# Substitutions in a nanobody against a bacterial endonuclease

A protein surface that mixes polar and nonpolar groups poses a double problem: a binder must cover the greasy patches while replacing the hydrogen bonds that buried polar groups lose with water. The site considered here, on an endonuclease from the Terrabacteria group, was such a surface, with aromatic, acidic and small residues spread over helices, a strand and loops.

Target sequence, possibly one domain of the protein: MLPYNKANVLLARQLRAQATPWERRLWRHFLQSHHVRWQRQKPILDYIVDFYCDKAKLIVELDGGGHYTKEQRVADERRTRDLQRLGLTVLRYANSDVDVHFEAVCASIEAEVKRRLGRSN

Starting nanobody (VHH): EVQLLESGGGEVQPGGSLRLSCAASGFTSDDRWMSWYRQAPGKQREWVSVIFGNGAIAYAESVKGRFTISRDNAKNTLYLQMSSLRAEDTAVYYCAKGVSRGGIPVTYWGQGTLVTVKP

Modelled complex:
């Protein structure tokens, strides 16, 4: 069982209700009906991750576009390292990737799930 | 100056193989993705394959199992290994690279390389 900050459970519920258009598109058109189970806005450590697949130990996050500053990159790297120490992999896409390459984003997530499940065998 | 230079196109027989290369130069921003597209005569440009900055790879269904995308970061070069080529693979193949400039996505395109699969 993954450690998480219990105080984030209510915030995670609020975030699910306020999903961005890109998160909503990825969920409704791909992840919700995917053959493995995904959870939205999953609390892990002090973070709330956009999408989590427990079977593949895989996190998918959509970057809201905003900050490409040095500080933002350092924070993203720290977040990724913390999650990696739990054995989790983070695939981060930009919202523009969803806009421009939606089918490719879905296909690459599927391929990564398949690869990780195949390795577990 | 930002450049994408494709090479490796040519004429092949059905069932043949080709390896396309795309040398990237002049880029100073973080990469979002590199991709291959193609455009057959009289058709719209279509996506073939992508490698994202996060390492994830995907293929269009029409080429899955026959084409392999790869990247050599030391050489800043994207490859497309094409095998089991068919007449319908005849097209101009374009390299494309997505970057972020100040938070704004920008796509760069190469000039294209022609692949002809002869009957």
């Amino acid at each position: 069982m993954l450690p998480y900050n219990k105080a984030n459970v209510l915030l995670a519920r609020q975030l699910r209700a306020q999903a961005t258009p890109w998160e909503r598109r990825l969920w409704r058109h791909f992840l919700q009906s995917h053959h493995v189970r995904w959870q939205r806005q999953k609390p892990i450590l002090d973070y709330i991750v956009d999408f989590y697949c427990d079977k593949a130990k895989l996190i998918v996050e959509l970057d809201g576009g905003g900050h490409y500053t040095k500080e933002q990159r350092v924070a993203d790297e720290r977040r990724t390292r913390d999650l990696q120490r739990l054995g989790l992999t983070v695939l981060r896409y930009a919202n523009s990737d969803v806009d421009v390459h939606f089918e490719a984003v879905c296909a690459s997530i599927e391929a990564e799930v398949k690869r990780r499940l195949g390795r577990s065998n | 100056e930002v450049q994408l230079l494709e090479s490796g196109g040519g004429e092949v027989q059905p069932g043949g193989s080709l390896r396309l290369s795309c040398a990237a130069s002049g880029f100073t921003s973080d990469d979002r993705w590199m991709s291959w597209y193609r455009q057959a005569p009289g058709k719209q440009r279509e996506w073939v394959s992508v490698i994202f900055g996060n390492g994830a790879i995907a293929y269009a269904e029409s080429v899955k199992g026959r084409f392999t995308i790869s990247r050599d970061n030391a050489k800043n070069t994207l490859y497309l290994q094409m095998s089991s080529l068919r007449a319908e693979d005849t097209a101009v193949y374009y390299c494309a690279k997505g970057v972020s400039r100040g938070g704004i996505p920008v796509t760069y395109w190469g000039q294209g390389t022609l692949v002809t699969v002869k009957p």

All structures and outcomes described here were computed rather than measured, and real binding may differ. Residues are numbered sequentially along each chain, not by an antibody scheme, and CDR1 to CDR3 are the nanobody's variable loops. Each mutant was built on and compared with the current lead, the best design up to that point. The first lead was the starting nanobody, which could not be placed reliably on the target.

## Ser29Phe

This substitution put an aromatic ring in place of a small CDR1 serine with no assignable contacts. With Ser29Phe, the binder was predicted to grip the target less well. Its placement remained uncertain, leaving no structural explanation.

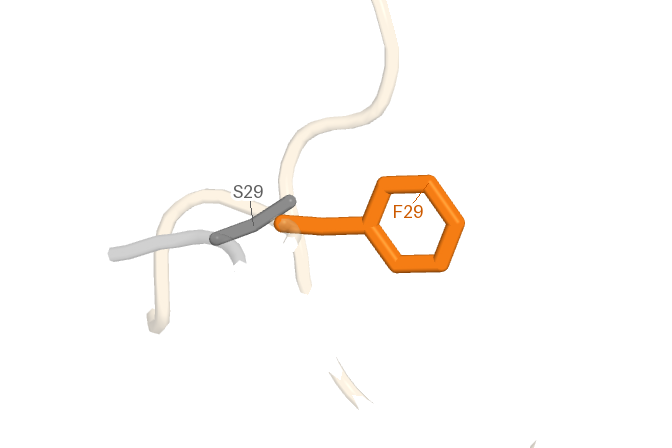
Ser29Phe, with the old side chain gray and the new one orange; target residues, blue in these close-ups, are too distant to appear. Dashes in these pictures mark polar contacts in a single prediction; the text counts only contacts that most of the models share.

## Ser35His

Binder Ser35 in CDR1, also without known partners, became a bulkier histidine. The Ser35His mutant was modelled as a worse binder than the current lead. No dependable pose emerged to show why.

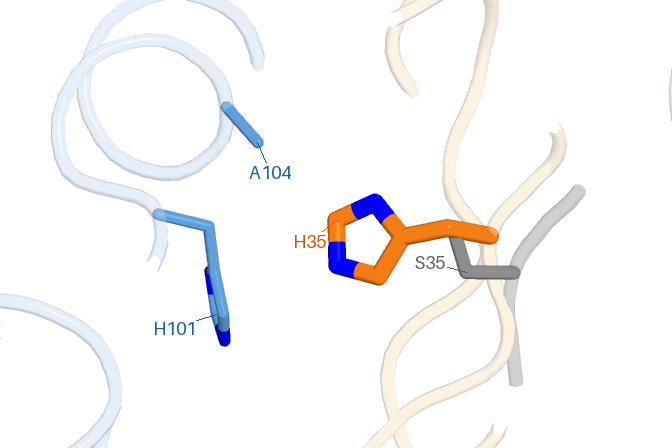
Ser35His with target His101 and Ala104.

## Trp33Leu/Phe52Gly/Ser100Leu

This mutant removed aromatic rings from CDR1 and CDR2 and replaced a CDR3 serine with leucine, all at positions whose contacts were undefined. In the prediction, the combination seemed to diminish affinity. The binding mode stayed unresolved, and no single substitution could be blamed.

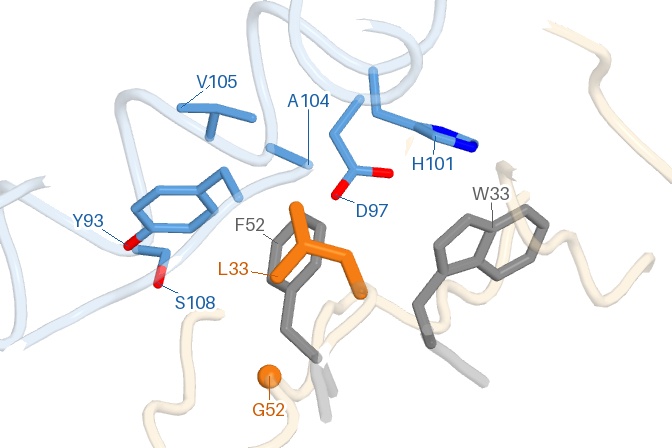
Trp33Leu and Phe52Gly with target Tyr93, Asp97, His101 and neighbors.

## Ser35Asn/Asn54Ile/Ile57Gln

Amides replaced Ser35 in CDR1 and Ile57 in CDR2, while binder Asn54 became hydrophobic. None had established partners. With these substitutions, the binder was expected to hold the target more weakly. It still had no trustworthy pose, and the individual effects could not be separated.

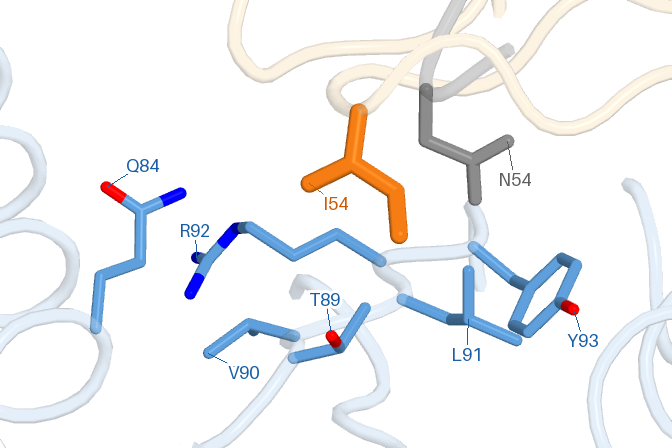
Asn54Ile with target residues including Leu91, Arg92 and Tyr93.

## Gly103Lys

A flexible CDR3 glycine, its contacts unknown, gained a long, positively charged side chain. The Gly103Lys mutant was computed to be a poorer binder than the current lead. Without a settled complex, the cause remained open.

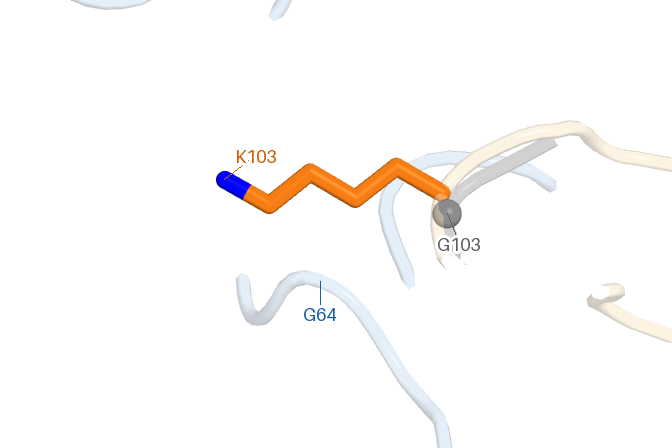
Gly103Lys near target Gly64, with the old binder laid onto the new pose.

## Ala56Tyr

Ala56 in CDR2, which had no defined partner, exchanged its methyl group for a large phenolic side chain. Ala56Tyr seemed to lower the predicted affinity. The structure was too uncertain to tell whether bulk was responsible.

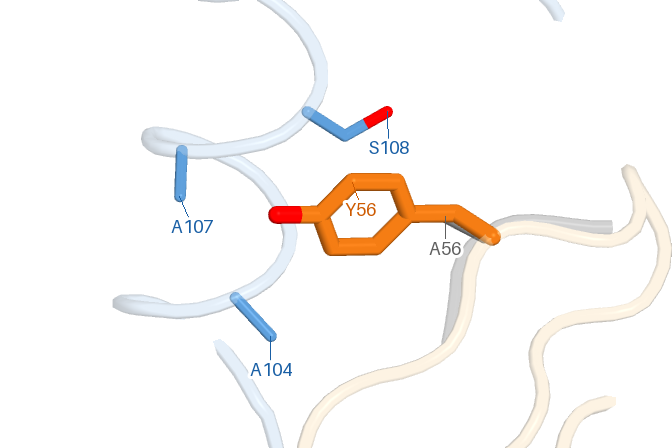
Ala56Tyr near target Ala104, Ala107 and Ser108, with the old binder laid onto the new pose.

## Phe52Tyr

This substitution added a hydroxyl to Phe52 in CDR2, a ring not yet assigned a place on the target. With Phe52Tyr, the binder's predicted grip weakened. The mutant offered no reliable contacts to interpret.

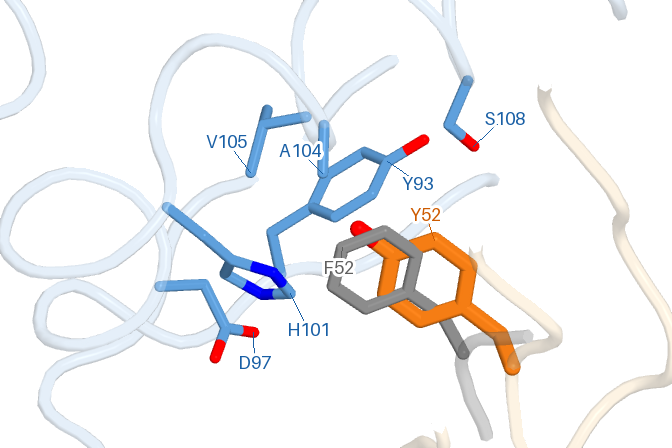
Phe52Tyr with target Tyr93, Asp97, His101, Ala104, Val105 and Ser108.

## Ala56Asn

Binder Ala56, still without identifiable contacts, became a polar asparagine. The Ala56Asn mutant was predicted to bind less well than the current lead, and its orientation was again unclear. The starting sequence therefore remained the lead.

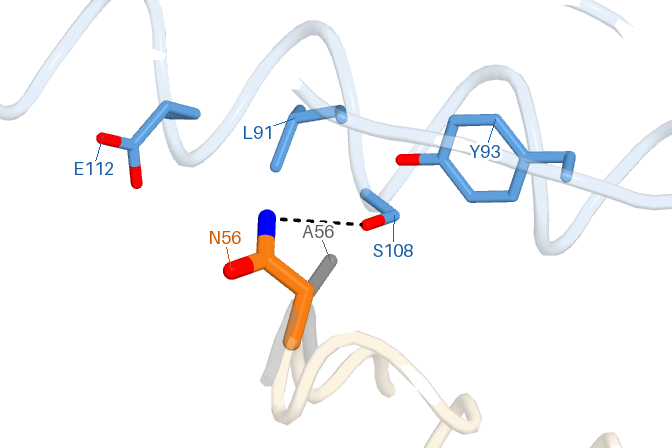
Ala56Asn with target Leu91, Tyr93, Ser108 and Glu112.

## Arg32Asp

In CDR1, a long, positive arginine with undetermined contacts became a short, negative aspartate. Arg32Asp seemed to enhance the predicted affinity greatly, and the mutant became the current lead.

The nanobody now adopted a defined pose, in which its Asp32 lay against target Ala94 and Ser96 and hydrogen-bonded to Ser96. A carboxylate is a good hydrogen-bond acceptor, and on a short side chain it gives up little freedom when held in place. It probably suited these small target residues better than the flexible arginine did.

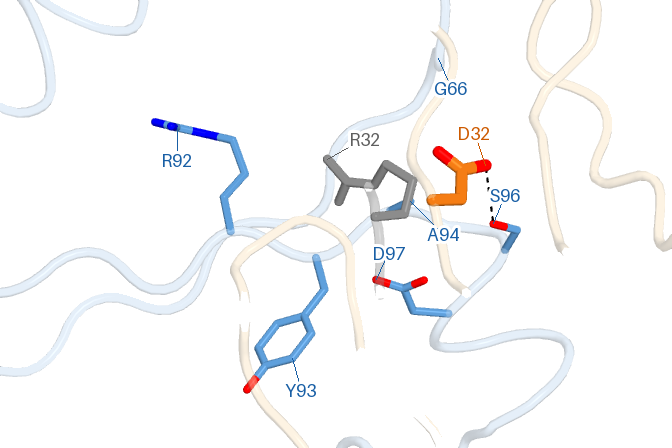
Arg32Asp with target residues including Ala94, Ser96 and Asp97.

## Ala56Gly

In the new lead, binder Ala56 only grazed target Ser108. With its methyl group removed by Ala56Gly, the binder was predicted to grip the target better, and the substitution was carried forward alongside Asp32.

Gly56 made similarly faint contact with Ser108, but nearby binder Asn54 now rested against target Tyr93. The benefit may thus have been indirect, with a smaller, more flexible residue letting CDR2 settle differently.

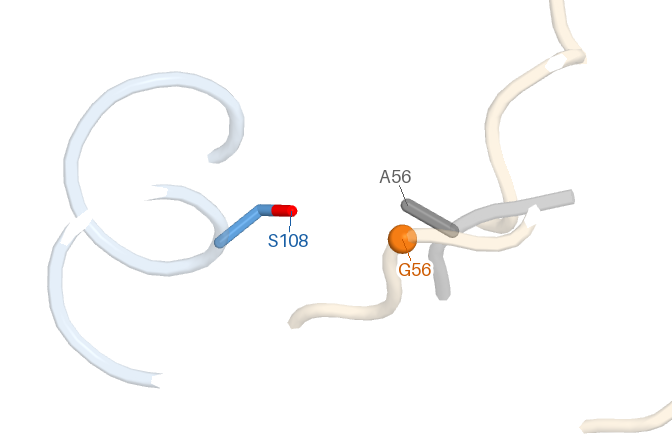
Ala56Gly beside target Ser108.

## Phe52Tyr on the Arg32Asp/Ala56Gly background

Binder Phe52 now sat among target Tyr93, Asp97, His101, Ala104, Val105 and Ser108, and was again changed to tyrosine. The mutant was modelled as a far worse binder than the current lead and was discarded.

It could no longer be positioned with confidence. A closely surrounded ring may have had no room for a hydroxyl, or no suitable partner to compensate for burying it. Even a conservative substitution can be costly in such a setting.

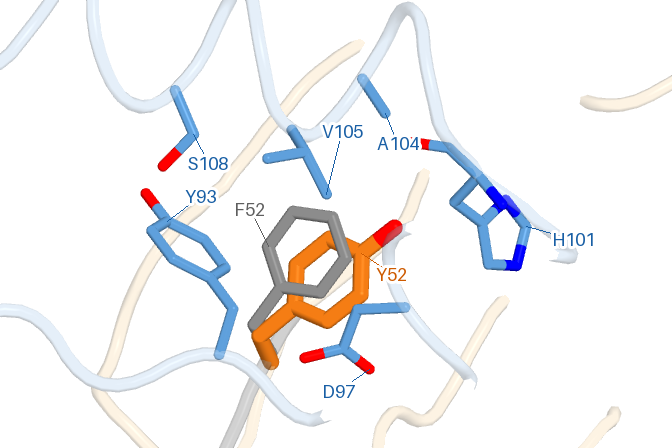
Phe52Tyr laid onto the earlier design's pose, with target Tyr93, His101, Val105 and neighbors.

## Val50Ser

Val50 in CDR2, which leaned on target His101, became a smaller, polar serine. Val50Ser seemed to diminish the computed affinity sharply, so valine stayed.

The defined pose was lost. Valine's branched hydrocarbon probably gave the histidine ring a nonpolar surface that serine could not supply.

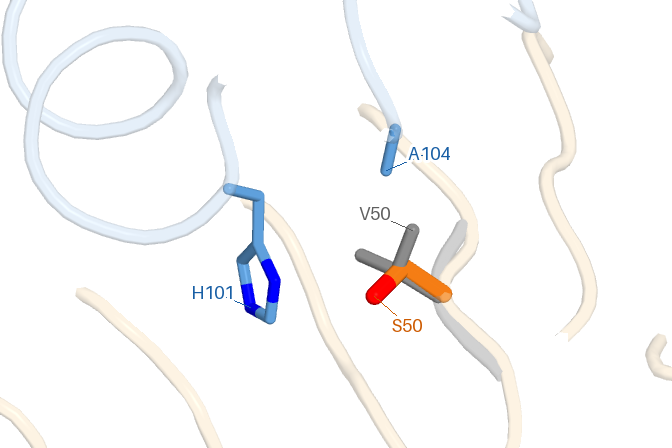
Val50Ser laid onto the earlier design's pose, with target His101 and Ala104.

## Ser29Phe/Met34Gln/Gly56Ala

This mutant altered Ser29 and Met34 in CDR1, neither in consistent contact with the target, and restored alanine at binder position 56, where glycine brushed target Ser108. With all three substitutions, the binder was expected to grip better, and it became the current lead.

Phe29 and Gln34 made no lasting target contacts either, and Ala56 still only brushed Ser108. The pose shifted, however. Binder Trp33 gained contact with target Ser96 and a hydrogen bond to its backbone, while the backbone of Trp33 bonded to target Asp97. In exchange, binder Trp47 and Asn54 stopped pressing against target Ala104 and Arg92, respectively.

The substitutions may have reshaped the loops so that Trp33 was better presented, but the credit belonged to the set. Ser29Phe alone had been unfavorable in the starting sequence, and Gly56Ala undid an earlier gain.

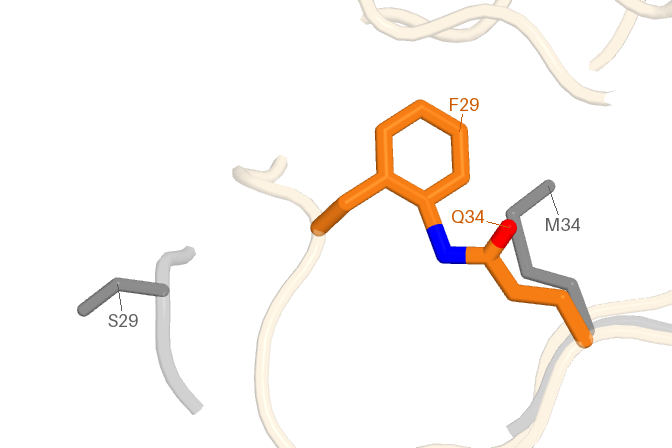
Ser29Phe and Met34Gln, with the old binder laid onto the new pose and no target residue near enough to draw.

## Asp32Arg

Binder Asp32, which touched target Ala94 and hydrogen-bonded to Ser96, reverted to arginine. The Asp32Arg mutant was predicted to be a worse binder than the current lead, and aspartate was retained.

Arg32 still reached Ala94 but lacked the hydrogen bond. The pose moved, and binder Trp33 lost its recently acquired links to target Ser96 and Asp97. Binder Trp47, Asn54 and Ala56 picked up contacts with target Ala104, Arg92 and Tyr93, respectively, apparently without making up the difference. Together with the forward substitution, this reversal suggested that aspartate helped align CDR1 with its polar partners.

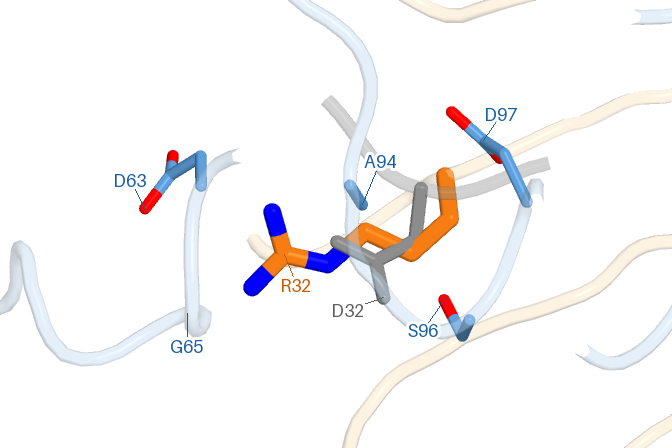
Asp32Arg with target Asp63, Gly65, Ala94, Ser96 and Asp97.

## Val50Asp

Binder Val50, still lying against target His101, was replaced by aspartate. In the model, Val50Asp seemed to reduce affinity severely, and it was not kept.

No reliable pose remained. Although aspartate can pair with histidine, burying a carboxylate is expensive unless the geometry is favorable. As with serine, losing a nonpolar contact was a plausible cause.

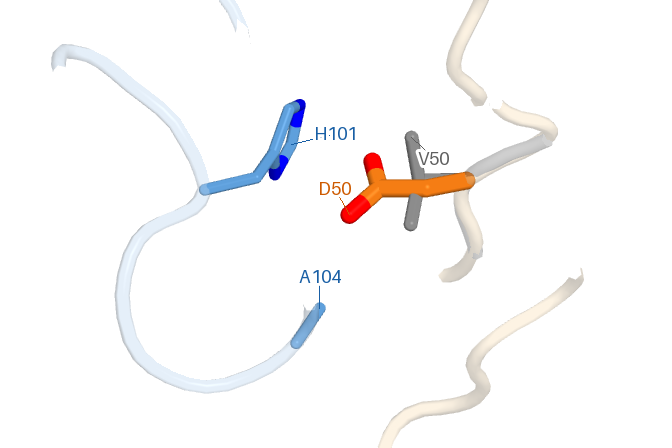
Val50Asp laid onto the earlier design's pose, with target His101 and Ala104.

## Ser100Tyr

Ser100 in CDR3, which lightly touched target Gly64, Gly65, Asn95 and Ser96, was enlarged to tyrosine. With Ser100Tyr, the binder was predicted to grip far less well, leaving the lead unchanged.

The tyrosine did lie against both target glycines and hydrogen-bond to the Gly64 backbone, and binder Trp47 regained target Ala104. However, binder Asp32 lost its contact with target Ala94, and binder Trp33 lost both its packing and its hydrogen bond with target Ser96. Accommodating the ring probably disturbed CDR1, trading valuable interactions for less useful ones.

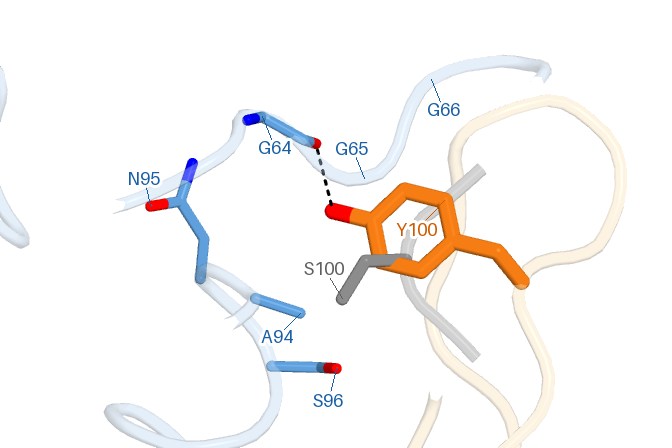
Ser100Tyr with target Gly64, Gly65, Gly66, Ala94, Asn95 and Ser96.

## Gly98Thr

Gly98 in CDR3, in marginal contact with target Ser96, became a branched threonine. The Gly98Thr mutant was computed to be a much poorer binder than the current lead and was set aside.

Its placement became uncertain. Glycine may have been needed for lack of space, or for a backbone conformation that threonine adopts poorly.

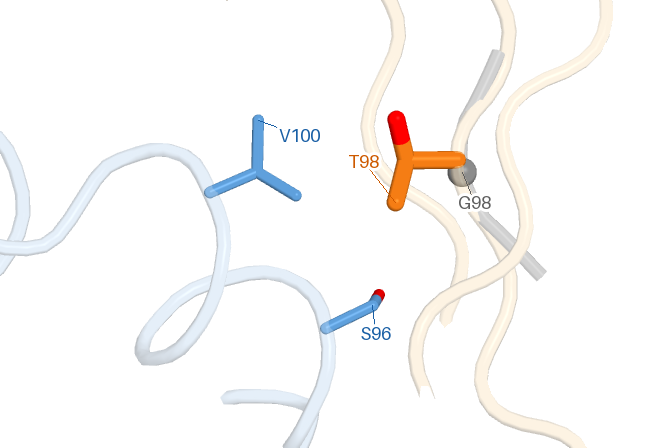
Gly98Thr laid onto the earlier design's pose, with target Ser96 and Val100.

## Val50Ser on the Ser29Phe/Arg32Asp/Met34Gln background

Serine again replaced binder Val50, which had kept its contact with target His101 through the change of pose. Val50Ser seemed to cut the predicted affinity steeply and was not adopted.

Once more the nanobody lacked a dependable orientation. The same result on two backgrounds strengthened the inference that this position needed a nonpolar side chain.

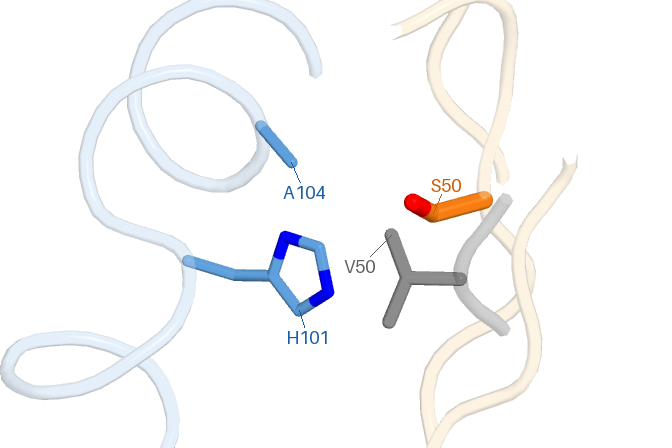
Val50Ser with target His101 and Ala104.

## Asp31Tyr/Ser100Tyr/Pro105Ala

Tyrosines replaced binder Asp31, which skimmed target Ala94, and binder Ser100, at the edge of target Gly64, Gly65, Asn95 and Ser96. Alanine replaced Pro105 in CDR3, which nestled against target Trp22, Ser96 and Asp99. With these substitutions, the binder's expected grip was far weaker, and the current lead stood.

Tyr31 found no consistent partner, Tyr100 only grazed target Trp22, Gly64 and Asn95, and Ala105 kept just a faint contact with target Ser96. Losing the proline ring probably hurt, but its share could not be isolated, especially as Ser100Tyr had been very unfavorable alone.

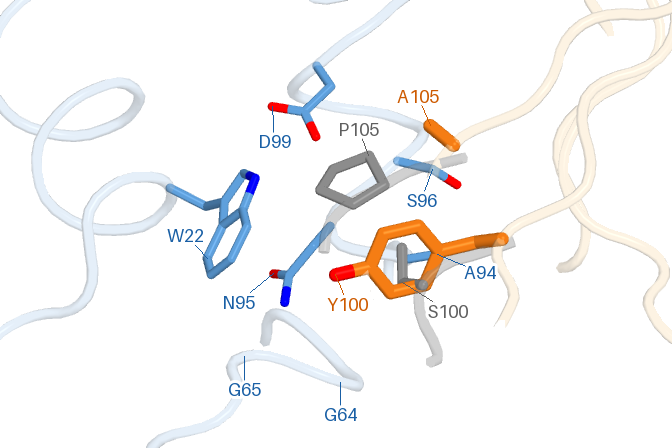
Ser100Tyr and Pro105Ala with target residues including Trp22, Gly64, Ser96 and Asp99.

## The resulting design and what the predictions favor

The best design overall was Ser29Phe/Arg32Asp/Met34Gln, position 56 having returned to alanine. It was predicted to bind far better than the starting nanobody, with moderate confidence in the modelled interface.

Its sequence: EVQLLESGGGEVQPGGSLRLSCAASGFTFDDDWQSWYRQAPGKQREWVSVIFGNGAIAYAESVKGRFTISRDNAKNTLYLQMSSLRAEDTAVYYCAKGVSRGGIPVTYWGQGTLVTVKP

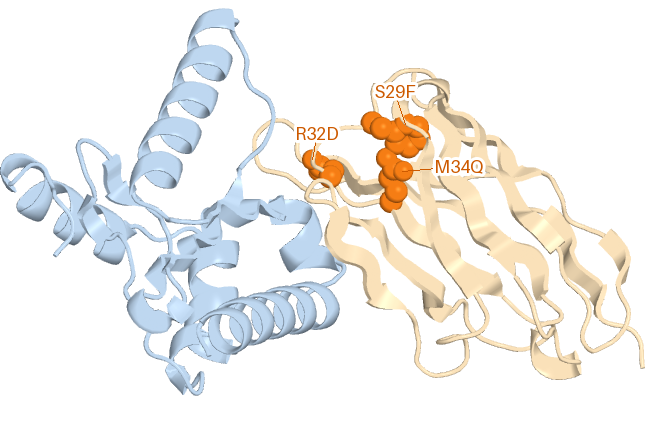
The whole final complex, with the target pale blue, the binder pale orange and side chains that differ from the start as orange spheres.

The predictions favored a binder that met the target's polar patch with well-placed hydrogen bonds. The clearest preference was for a short acceptor, aspartate rather than arginine, at binder position 32, facing target Ala94 and Ser96. Beside it, binder Trp33 bonded to target Ser96 and Asp97 while covering Val100 and His101.

Around target His101, the predictions favored nonpolar side chains: valine at binder position 50, and an unsubstituted phenyl ring at position 52 that also reached target Tyr93, Asp97, Ala104 and Val105. Binder Trp47 and a hydrogen bond from binder Ser35 completed the histidine's surroundings. Elsewhere, binder Asn54 bonded to the backbone of target Arg92 and rested on Tyr93, while binder Pro105 met target Trp22, Ser96 and Asp99. The evidence for Trp33, Trp47, Asn54 and Pro105 was mainly structural, since none was changed alone.

Small residues were favored at binder positions 56, 98 and 100. The changes to avoid, by these predictions, were bulk at those positions, polar or charged groups at position 50, a hydroxyl on Phe52, and new contacts gained at the expense of the hydrogen bonds between CDR1 and the target.